Interviewer: The target is the ATP-dependent Clp protease adapter protein ClpS, with this sequence: MHAPSEIRLTFNQDRPQSNEDDGSGLAVQEAKPILQAPPMYKVVLFNDDYTPMDFVVEVLETFFSLNRELATKIMLTVHTEGRAVCGLFTRDIAETKAMQVNQYARESQHPLLCEIEKDG

The starting antibody Fv is: VH: QVQLVQSGAEVKETGESLNISCKVSGNTFTVGFISWVRQMPGNGLEWMGRIHPKVSIQNYRPSFQGHVTISADKSTSTAYLQWRSLKASDTAMYYCARIPRLPDYGKPSSGGFDIWGQGTMVTVSS VL: EIVMTQSPLTLPVTPGAPASISCRSSQSLEVDEDLNLLDWYLQKPGQSPQLLIYLASNRFSGVPDRFSGSGSGTDFTLKISRVEAEDVGVYYCMQNLDDYDFGQGTRLEIK

Predicted complex (target, then binder):
Amino acid sequence: MHAPSEIRLTFNQDRPQSNEDDGSGLAVQEAKPILQAPPMYKVVLFNDDYTPMDFVVEVLETFFSLNRELATKIMLTVHTEGRAVCGLFTRDIAETKAMQVNQYARESQHPLLCEIEKDG
Amino acid sequence: QVQLVQSGAEVKETGESLNISCKVSGNTFTVGFISWVRQMPGNGLEWMGRIHPKVSIQNYRPSFQGHVTISADKSTSTAYLQWRSLKASDTAMYYCARIPRLPDYGKPSSGGFDIWGQGTMVTVSS
Amino acid sequence: EIVMTQSPLTLPVTPGAPASISCRSSQSLEVDEDLNLLDWYLQKPGQSPQLLIYLASNRFSGVPDRFSGSGSGTDFTLKISRVEAEDVGVYYCMQNLDDYDFGQGTRLEIK
């Protein structure tokens, strides 16, 4: 025998409200769900001495939908600065993009490394 | 020499499915992406999306996402444009076009559409 | 989406005369110094489009030198120094900074 389960939902992520009306009945309180913008994540490529530059451009064009000129610029930044941000996404999308890039690189026998970093 | 050869003209009814093809002949290594471009009767050109034919990663124009599916078969060097349910407004000429692979670092190259298929006319009647 | 606006929409030209087609983008197409992500295409009657000019000013392989492209930022021009009968068709500019958007086309006609 199972007791009925009760589902509880709590959404309160609002700024603090003053509820200083001590039962006077003039306070107006509205309980709304609080929707925050999801945290954003940078997807970052790292330089290595073995991955061909044209492969890095292909990765950027393919997985980040970049035009050739911007992809080339980002590839050059990886080469000269050691790393570059490829895009900014919600966590789920950033994780997926990093996984796809790393999987494609390994399937292509390149050590190219892609990781995510929280923005902010 | 690369050529893009498209499947033949189609006459369909509203609600039917359709799959049209774009076969790459010649040196497929020179292909970076295949794009699909729509031209409605008497109108201009409209990019629909592109695909990397080896890894099958697409980038769609948002207005076409969910309406069409772009896919590729690397074993046959063929890209596809697919509808699950055609509308009368899908009546158009459809082109595939190549975005070339970057040939060498440091050389200028087009990031646009340098080779086009012959087109596939799709007619959808109600 | 970047709105690409061409003018004129129809361009009647006497054979041998020059022609000029304007293309304006709703935002700058310039990346880095001097790189503008704009192409020009020609669609001759009954044919597929063909690339004429890339990166605003570079003639594609096999394109006659009577075709030239210029401009930067939001304003671009395609010029034909001496129009020939084979130049008849519809000319499109296209931005490739953020996906791809074509202009509405300019139909060049011999009058």
């Amino acid at each position: 025998m199972h007791a009925p389960s009760e589902i509880r939902l709590t959404f309160n992520q609002d700024r603090p409200q003053s509820n200083e009306d001590d039962g006077s009945g003039l306070a107006v309180q509205e309980a709304k769900p609080i929707l925050q913008a999801p945290p954003m994540y940078k997807v970052v490529l790292f330089n290595d001495d073995y991955t061909p530059m044209d492969f890095v451009v292909e990765v950027l064009e393919t997985f980040f939908s970049l035009n050739r000129e911007l992809a080339t610029k980002i590839m050059l930044t990886v080469h000269t600065e050691g790393r570059a941000v490829c895009g900014l996404f919600t966590r789920d999308i950033a994780e997926t993009k990093a996984m796809q890039v790393n999987q494609y690189a390994r399937e292509s026998q390149h050590p190219l490394l892609c990781e995510i970093e929280k923005d902010g | 020499q690369v050529q893009l050869v498209q499947s033949g003209a189609e006459v369909k009814e509203t609600g039917e499915s359709l799959n049209i093809s774009c076969k790459v002949s010649g040196n497929t290594f020179t292909v970076g992406f295949i794009s699909w471009v729509r031209q409605m009767p008497g109108n201009g050109l409209e990019w629909m999306g592109r695909i990397h034919p080896k890894v099958s990663i697409q980038n769609y124009r948002p207005s076409f996402q969910g309406h069409v599916t772009i896919s590729a078969d690397k074993s046959t060097s063929t890209a596809y444009l697919q509808w699950r349910s055609l509308k009368a407004s899908d009546t158009a000429m459809y082109y595939c076009a190549r975005i070339p692979r970057l040939p060498d670092y440091g050389k200028p190259s087009s990031g646009g559409f340098d080779i086009w298929g012959q087109g596939t006319m799709v007619t959808v009647s109600s | 989406e970047i709105v690409m606006t061409q003018s004129p929409l129809t361009l009647p030209v006497t054979p041998g005369a020059p022609a000029s087609i304007s293309c304006r983008s709703s935002q700058s197409l310039e990346v880095d110094e001097d790189l503008n992500l704009l192409d020009w295409y020609l669609q001759k009657p009954g044919q597929s489009p063909q690339l004429l000019i890339y990166l605003a000013s570079n003639r594609f392989s096999g394109v006659p030198d009577r075709f030239s492209g210029s401009g930067s930022g939001t304003d671009f021009t395609l010029k034909i120094s001496r129009v020939e009968a084979e130049d008849v068709g519809v000319y499109y500019c296209m931005q490739n900074l953020d996906d791809y958007d074509f202009g509405q086309g300019t139909r060049l006609e011999i009058k």

Designer: All structures and effects here come from a prediction model and may not reflect real binding.

Interviewer: Numbering sequentially along each chain, the first variant takes heavy-chain H:Asp104 to Phe and light-chain L:Leu97 to Lys, both in CDR3 loops. The aspartate has no steady contact, while the leucine hydrogen-bonds to target Asn67 through backbone. Improvement or regression?

Designer: A predicted improvement, so this becomes the template, the best design so far. The pose shifts: L:Lys97 lies against target Glu69 and pairs backbone to backbone with Arg68 and Glu69, while H:Arg50 gains a salt bridge to Glu61. H:Phe104 only grazes Pro52. The new register may help, but neither edit can take sole credit.

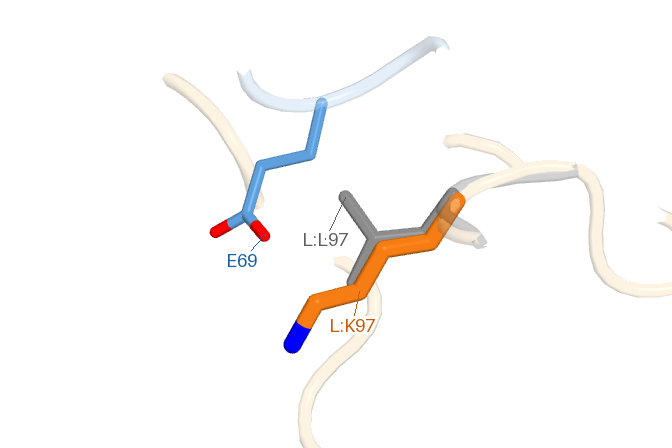
L:Leu97 to Lys by target Glu69, old binder overlaid on the new pose, with the old side chain gray, the new orange and target residues blue. Here and below, any dashes link polar atoms that lie close in one sampled model; the discussion ignores those that don't recur across predictions.

Interviewer: Next come H:Ile99 to Glu, H:Tyr105 to Lys and L:Lys97 to Tyr. Only the lysine now has steady contacts. What are they likely to do to binding?

Designer: They are predicted to enhance it, and all three carry forward. H:Glu99 forms a salt bridge with target Arg68, which also gains a hydrogen bond from L:Tyr100. L:Tyr97 keeps the backbone pairing and hydrogen-bonds to Glu69, while H:Lys105 just brushes Pro52. Giving Arg68 an opposite charge is a plausible contribution.

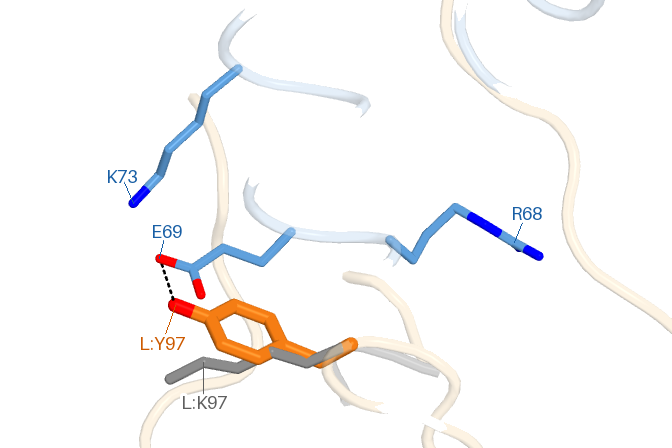
L:Lys97 to Tyr with target Arg68, Glu69 and Lys73.

Interviewer: H:Arg50 in CDR-H2 bridges to target Glu61 but sits near the like-charged Arg68. How would H:Arg50 to Glu fare?

Designer: Likely far worse than the template, with no reliable pose. The reversal probably turns attraction to Glu61 into repulsion, outweighing any relief near Arg68.

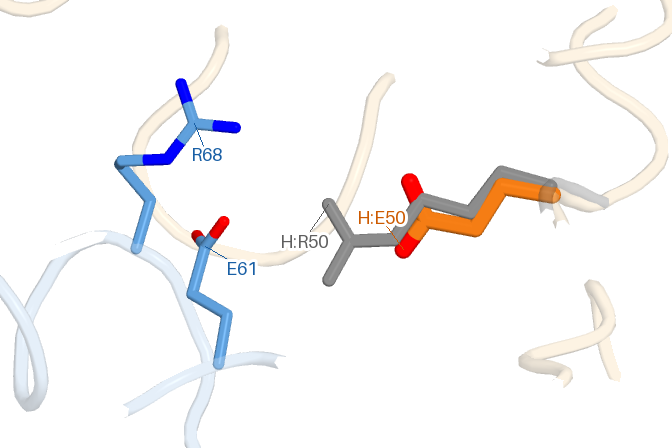
H:Arg50 to Glu, overlaid on the template's pose, with target Glu61 and Arg68.

Interviewer: Take H:Phe33 to Arg with L:Tyr97 to Phe. The CDR-H1 phenylalanine rests on target Glu58, and the tyrosine has its Glu69 hydrogen bond and backbone pairing. Is this predicted to be a stronger binder?

Designer: No, it is expected to bind about as well, so the template stays. H:Arg33 bridges to Glu61, near Arg68, but H:Arg50 loses its own bridge, suggesting a mere exchange of partners. L:Phe97 keeps the backbone pairing, and the missing hydroxyl has no evident cost.

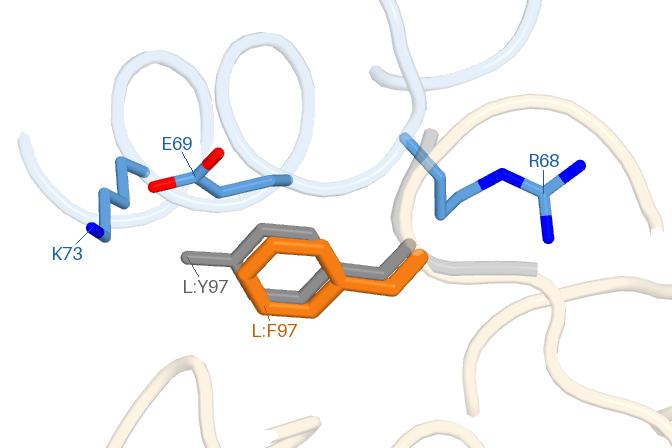
L:Tyr97 to Phe with target Arg68, Glu69 and Lys73.

Interviewer: Now H:Pro103 to Ile, H:Ser109 to Gly and L:Tyr97 to Trp. The proline skims target Pro52, the serine has a backbone hydrogen bond with Asp54, and the tyrosine lies on Glu69. Is binding enhanced?

Designer: No, it is predicted to be greatly diminished, with no dependable pose. Losing proline and adding glycine could loosen CDR-H3, or tryptophan could be too bulky; these possibilities can't be separated.

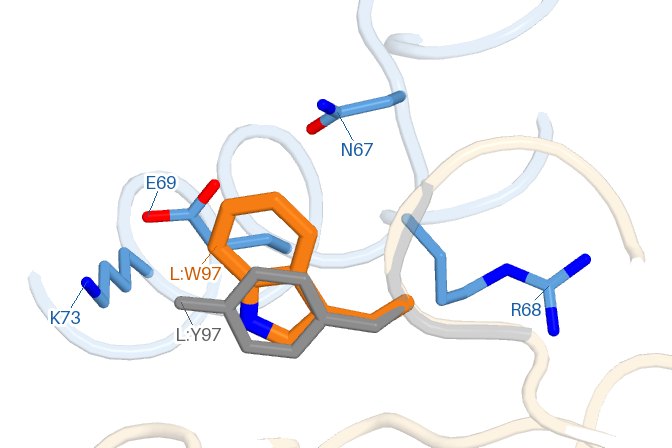
L:Tyr97 to Trp, overlaid on the template's pose, with target Asn67, Arg68, Glu69 and Lys73.

Interviewer: Consider H:Phe33 to Tyr and H:Val55 to His. The ring contacts target Glu58, and the CDR-H2 valine nestles against Phe63 and Tyr104. Favourable or unfavourable?

Designer: Strongly unfavourable in the prediction. H:Tyr33 hydrogen-bonds to Thr62, and H:His55 reaches Thr62, Phe63 and Tyr104. But H:Ile57 loses Phe63, and H:His52 and H:Arg101 lose contacts with Tyr104. The larger, more polar residues may unsettle their neighbours on this aromatic patch.

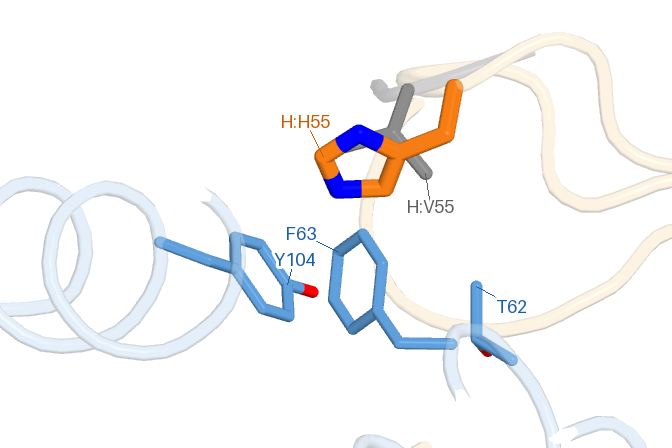
H:Val55 to His with target Thr62, Phe63 and Tyr104.

Interviewer: What about L:Val31 to Gln with L:Asn96 to Gln? The CDR-L1 valine sits against target Glu69, Thr72 and Lys73, and the asparagine hardly reaches Arg68. Better or worse?

Designer: A large predicted regression, with no trustworthy pose. A compact hydrophobic residue may suit that helix face better than a long polar one, though either edit could be responsible.

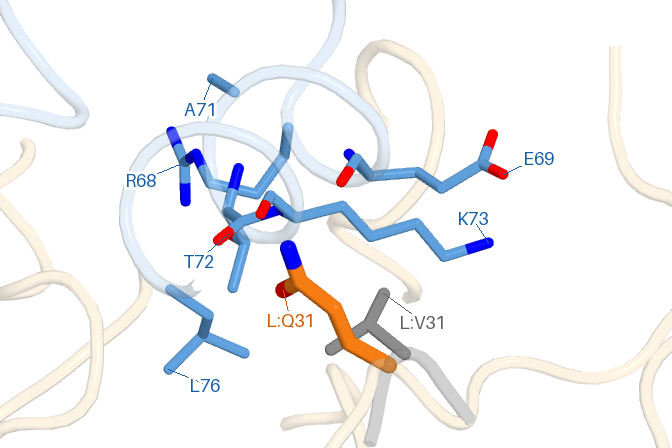
L:Val31 to Gln, overlaid on the template's pose, with target residues including Glu69, Thr72 and Lys73.

Interviewer: Next are H:Ile57 to Val and L:Asp98 to Glu. The isoleucine covers target Thr62 and Phe63, and the aspartate touches and hydrogen-bonds to Asn67. What is the likely effect?

Designer: The variant is predicted to bind much more weakly. H:Val57 keeps Thr62 but loses Phe63, and L:Glu98 finds no steady partner. Both edits preserve chemistry while changing length by one carbon, so reach seems to matter at one or both sites.

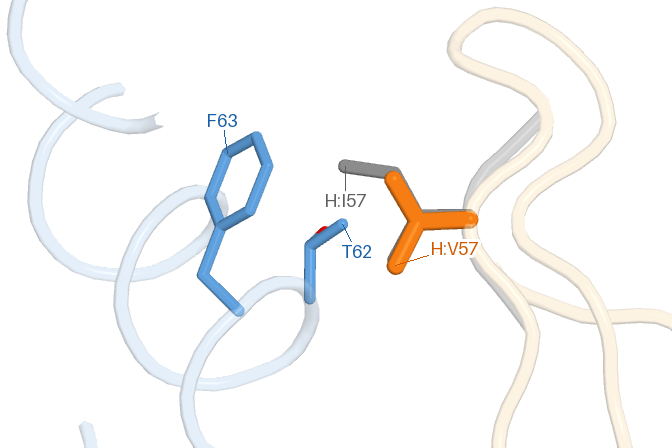
H:Ile57 to Val with target Thr62 and Phe63, old binder overlaid on the new pose.

Interviewer: In CDR-L1, L:Leu35 lightly touches target Thr72 and Leu76, and L:Leu37 leans on Arg68. How would L:Leu35 to Arg with L:Leu37 to Gly compare?

Designer: Likely far below the template; the model cannot place it with confidence. Glycine removes a side chain supporting Arg68, and arginine brings charge to a partly hydrophobic surface. Either might hurt.

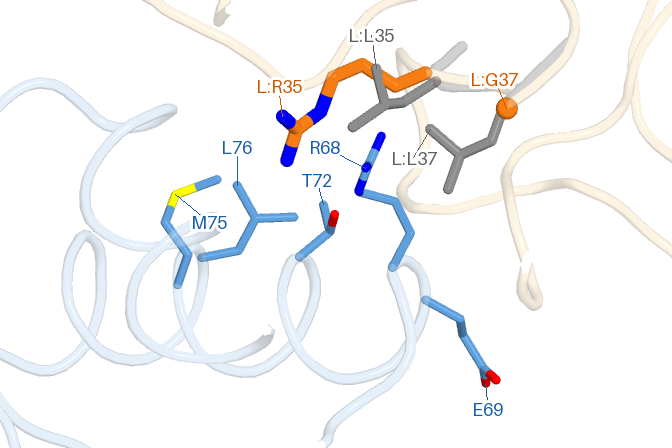
L:Leu35 to Arg and L:Leu37 to Gly, overlaid on the template's pose, with target Arg68, Glu69, Thr72, Met75 and Leu76.

Interviewer: Back to the residue bonded to target Asn67: is L:Asp98 to Asn expected to give a stronger binder?

Designer: No, predicted binding is about the same, and the edit isn't kept. Asparagine preserves both the hydrogen bond and the close contact. Together with glutamate's lost contact, that suggests size matters more than charge here.

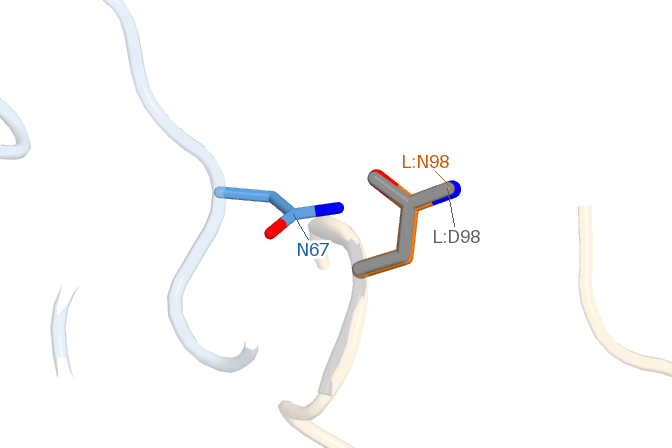
L:Asp98 to Asn with target Asn67.

Interviewer: Now L:Asp32 to Ala and L:Tyr97 to Ala. The aspartate lies against target Leu76, and the tyrosine has both side-chain and backbone contacts at Glu69. Do they enhance binding?

Designer: Yes, in the prediction, and both enter the template. L:Ala97 gives up the side-chain contacts but still pairs with the Arg68 and Glu69 backbone, which appears to be this position's main job. L:Ala32 only grazes Leu76, and H:Pro108 gains contact with Met75. Removing a charge beside hydrophobic Leu76 may help, though neither edit is isolated.

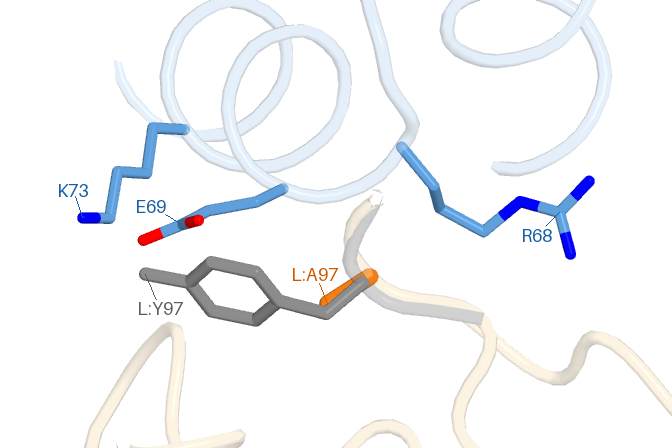
L:Tyr97 to Ala with target Arg68, Glu69 and Lys73.

Interviewer: H:His52 hydrogen-bonds to target Glu58 and Tyr104 and presses against both, plus Thr62. Is H:His52 to Asn favourable?

Designer: Favourable, by the model, and it carries forward. H:Asn52 lets go of Glu58 but hydrogen-bonds to Thr62 and Tyr104. Meanwhile H:Phe33 gains contact with Glu61, and H:Arg101 forms a salt bridge to it. The smaller amide probably fits the two target hydroxyls better and lets its neighbours settle.

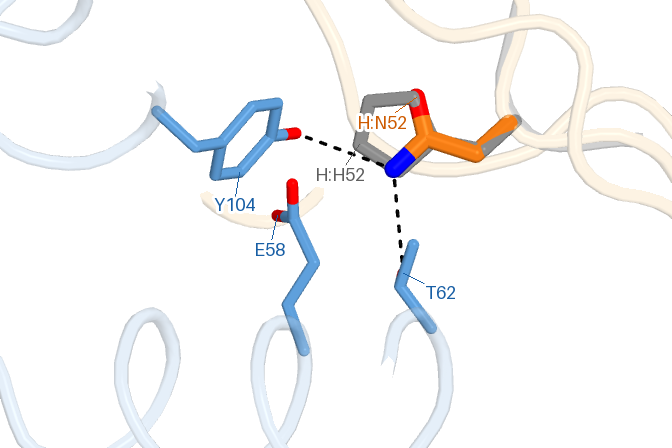
H:His52 to Asn with target Glu58, Thr62 and Tyr104.

Interviewer: Besides that bridge, H:Arg101 rests on target Glu58 and lies near Arg68. Is H:Arg101 to Glu a gain or a loss?

Designer: Neither; it is predicted to perform on par, and the template stands. H:Glu101 loses the bridge and touches Phe55, close to the like-charged Glu58. The contacts don't explain why this reversal is tolerated, but the bridge appears dispensable.

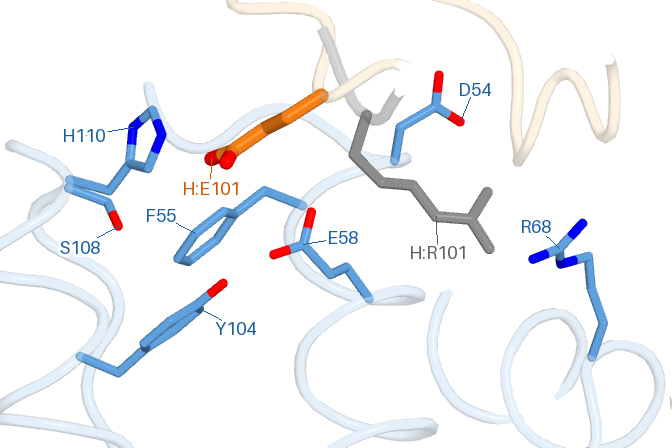
H:Arg101 to Glu with target residues including Phe55, Glu58 and Arg68.

Interviewer: Then H:Gly32 to Arg with H:Ser109 to Tyr. The glycine scarcely meets target Glu58, while the serine hydrogen-bonds to Asp54. What should happen?

Designer: Likely little, so neither is kept. H:Arg32 bridges to Glu58 and Glu61, though near Arg68, and H:Arg101 switches from Glu61 to Asp54. H:Tyr109 loses the serine's hydrogen bonds. Gains and losses may cancel.

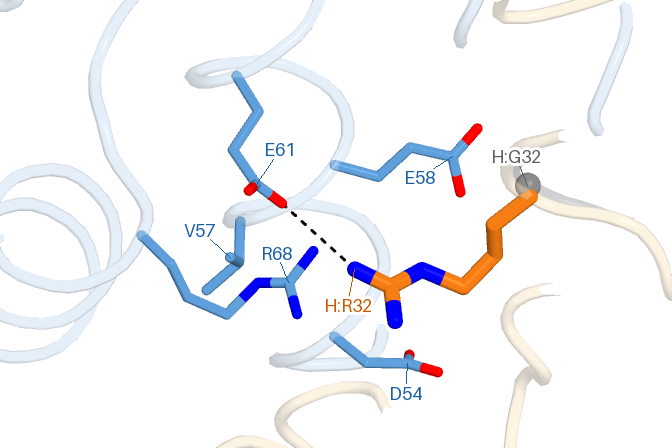
H:Gly32 to Arg with target Asp54, Val57, Glu58, Glu61 and Arg68.

Interviewer: H:Pro103 now sits on target Pro52, and L:Leu35 brushes Thr72. How would H:Pro103 to Glu with L:Leu35 to Tyr fare?

Designer: Likely level with the template, which is unchanged. L:Tyr35 settles onto Thr72 and Leu76, while H:Glu103 mostly leaves Pro52. These may offset each other, or both positions may simply be tolerant.

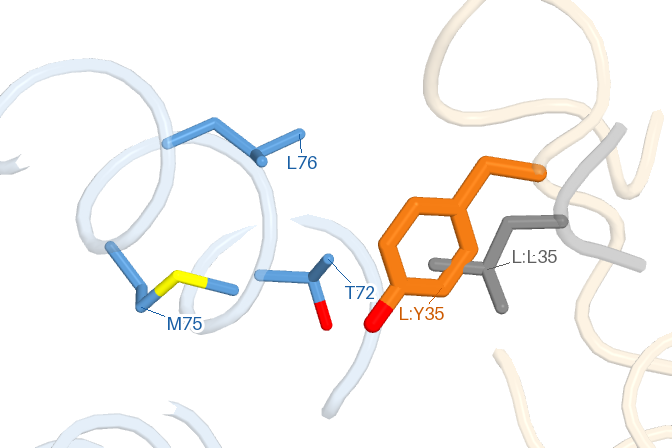
L:Leu35 to Tyr with target Thr72, Met75 and Leu76.

Interviewer: Take H:Asn52 to Val, H:Pro103 to Asp and L:Tyr100 to Arg. The asparagine bonds to target Thr62 and Tyr104, the proline contacts Pro52, and the tyrosine hydrogen-bonds to Arg68. Is predicted binding stronger?

Designer: No, it is expected to be far weaker, and no convincing pose emerges. Valine's side chain cannot make those hydrogen bonds, and the new arginine could repel Arg68. Those seem likelier causes than the aspartate, since H:Glu103 appears tolerable.

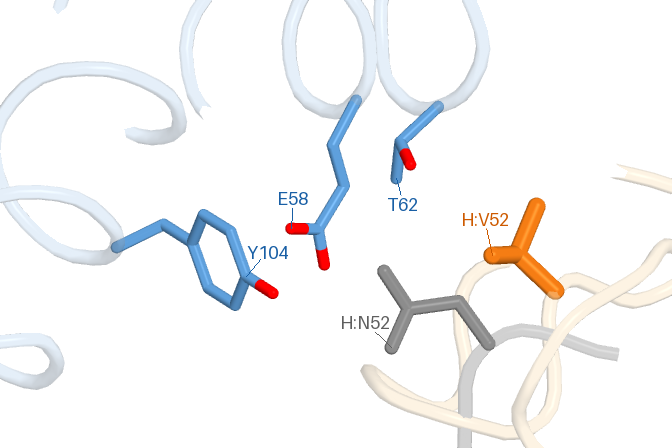
H:Asn52 to Val with target Glu58, Thr62 and Tyr104.

Interviewer: H:Gly32 and H:Phe104 only skim target Glu58 and Asp54, respectively. Do H:Gly32 to Tyr and H:Phe104 to Gly enhance binding?

Designer: No, predicted binding falls sharply. H:Tyr32 makes no steady contact, H:Gly104 grazes Pro52, and both H:Phe33 and H:Arg101 lose Glu61. The edited residues touch so little that an indirect effect on loop shape seems plausible.

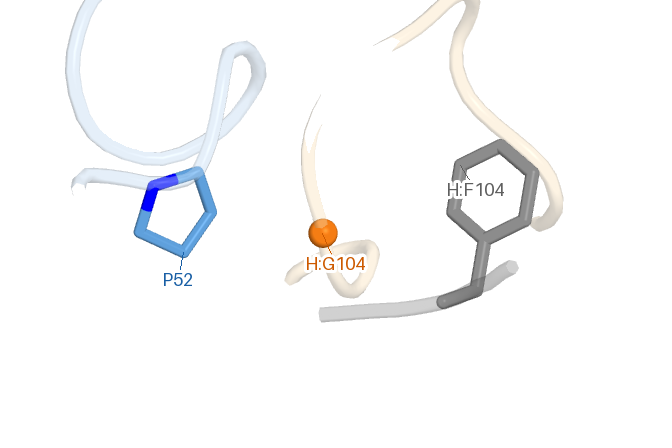
H:Phe104 to Gly with target Pro52, old binder overlaid on the new pose.

Interviewer: Which design is best overall?

Designer: The template carrying H:Asn52, H:Glu99, H:Phe104, H:Lys105, L:Ala32 and L:Ala97. It has a confidently modelled interface and is predicted to bind far better than the start: VH: QVQLVQSGAEVKETGESLNISCKVSGNTFTVGFISWVRQMPGNGLEWMGRINPKVSIQNYRPSFQGHVTISADKSTSTAYLQWRSLKASDTAMYYCAREPRLPFKGKPSSGGFDIWGQGTMVTVSS VL: EIVMTQSPLTLPVTPGAPASISCRSSQSLEVAEDLNLLDWYLQKPGQSPQLLIYLASNRFSGVPDRFSGSGSGTDFTLKISRVEAEDVGVYYCMQNADDYDFGQGTRLEIK

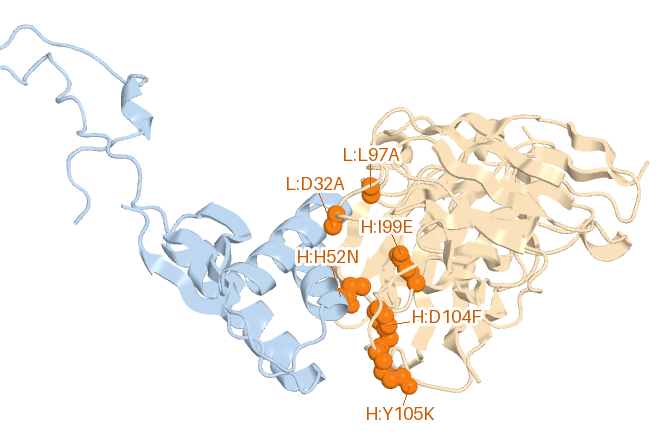
The final complex, with ClpS pale blue, the binder pale orange and changed side chains as orange spheres.

Interviewer: So what does ClpS want from a binder?

Designer: The predictions favor surrounding target Arg68 with an acid at H:99, a hydrogen-bonding tyrosine at L:100 and a leucine at L:37. Beside them, L:97 pairs through its backbone, so alanine suffices, and L:98 suits a short aspartate or asparagine facing Asn67.

They also favor arginine at H:50 for target Glu61, phenylalanine at H:33 against Glu58 and Glu61, and asparagine at H:52 for Thr62 and Tyr104. Aliphatic side chains suit H:55 and H:57 around Phe63, and L:31 against Glu69 and Thr72. Serines at H:109 and H:110 supply hydrogen bonds to Asp54.

The clearest thing to avoid is glutamate at H:50. Less certainly, because the edits come in groups, avoid shortening H:57, lengthening L:98, putting larger polar residues at H:55 or L:31, adding positive charge at L:100, or introducing glycine at L:37 or H:104. Extra arginines aimed at Glu58 and Glu61 bring no predicted gain.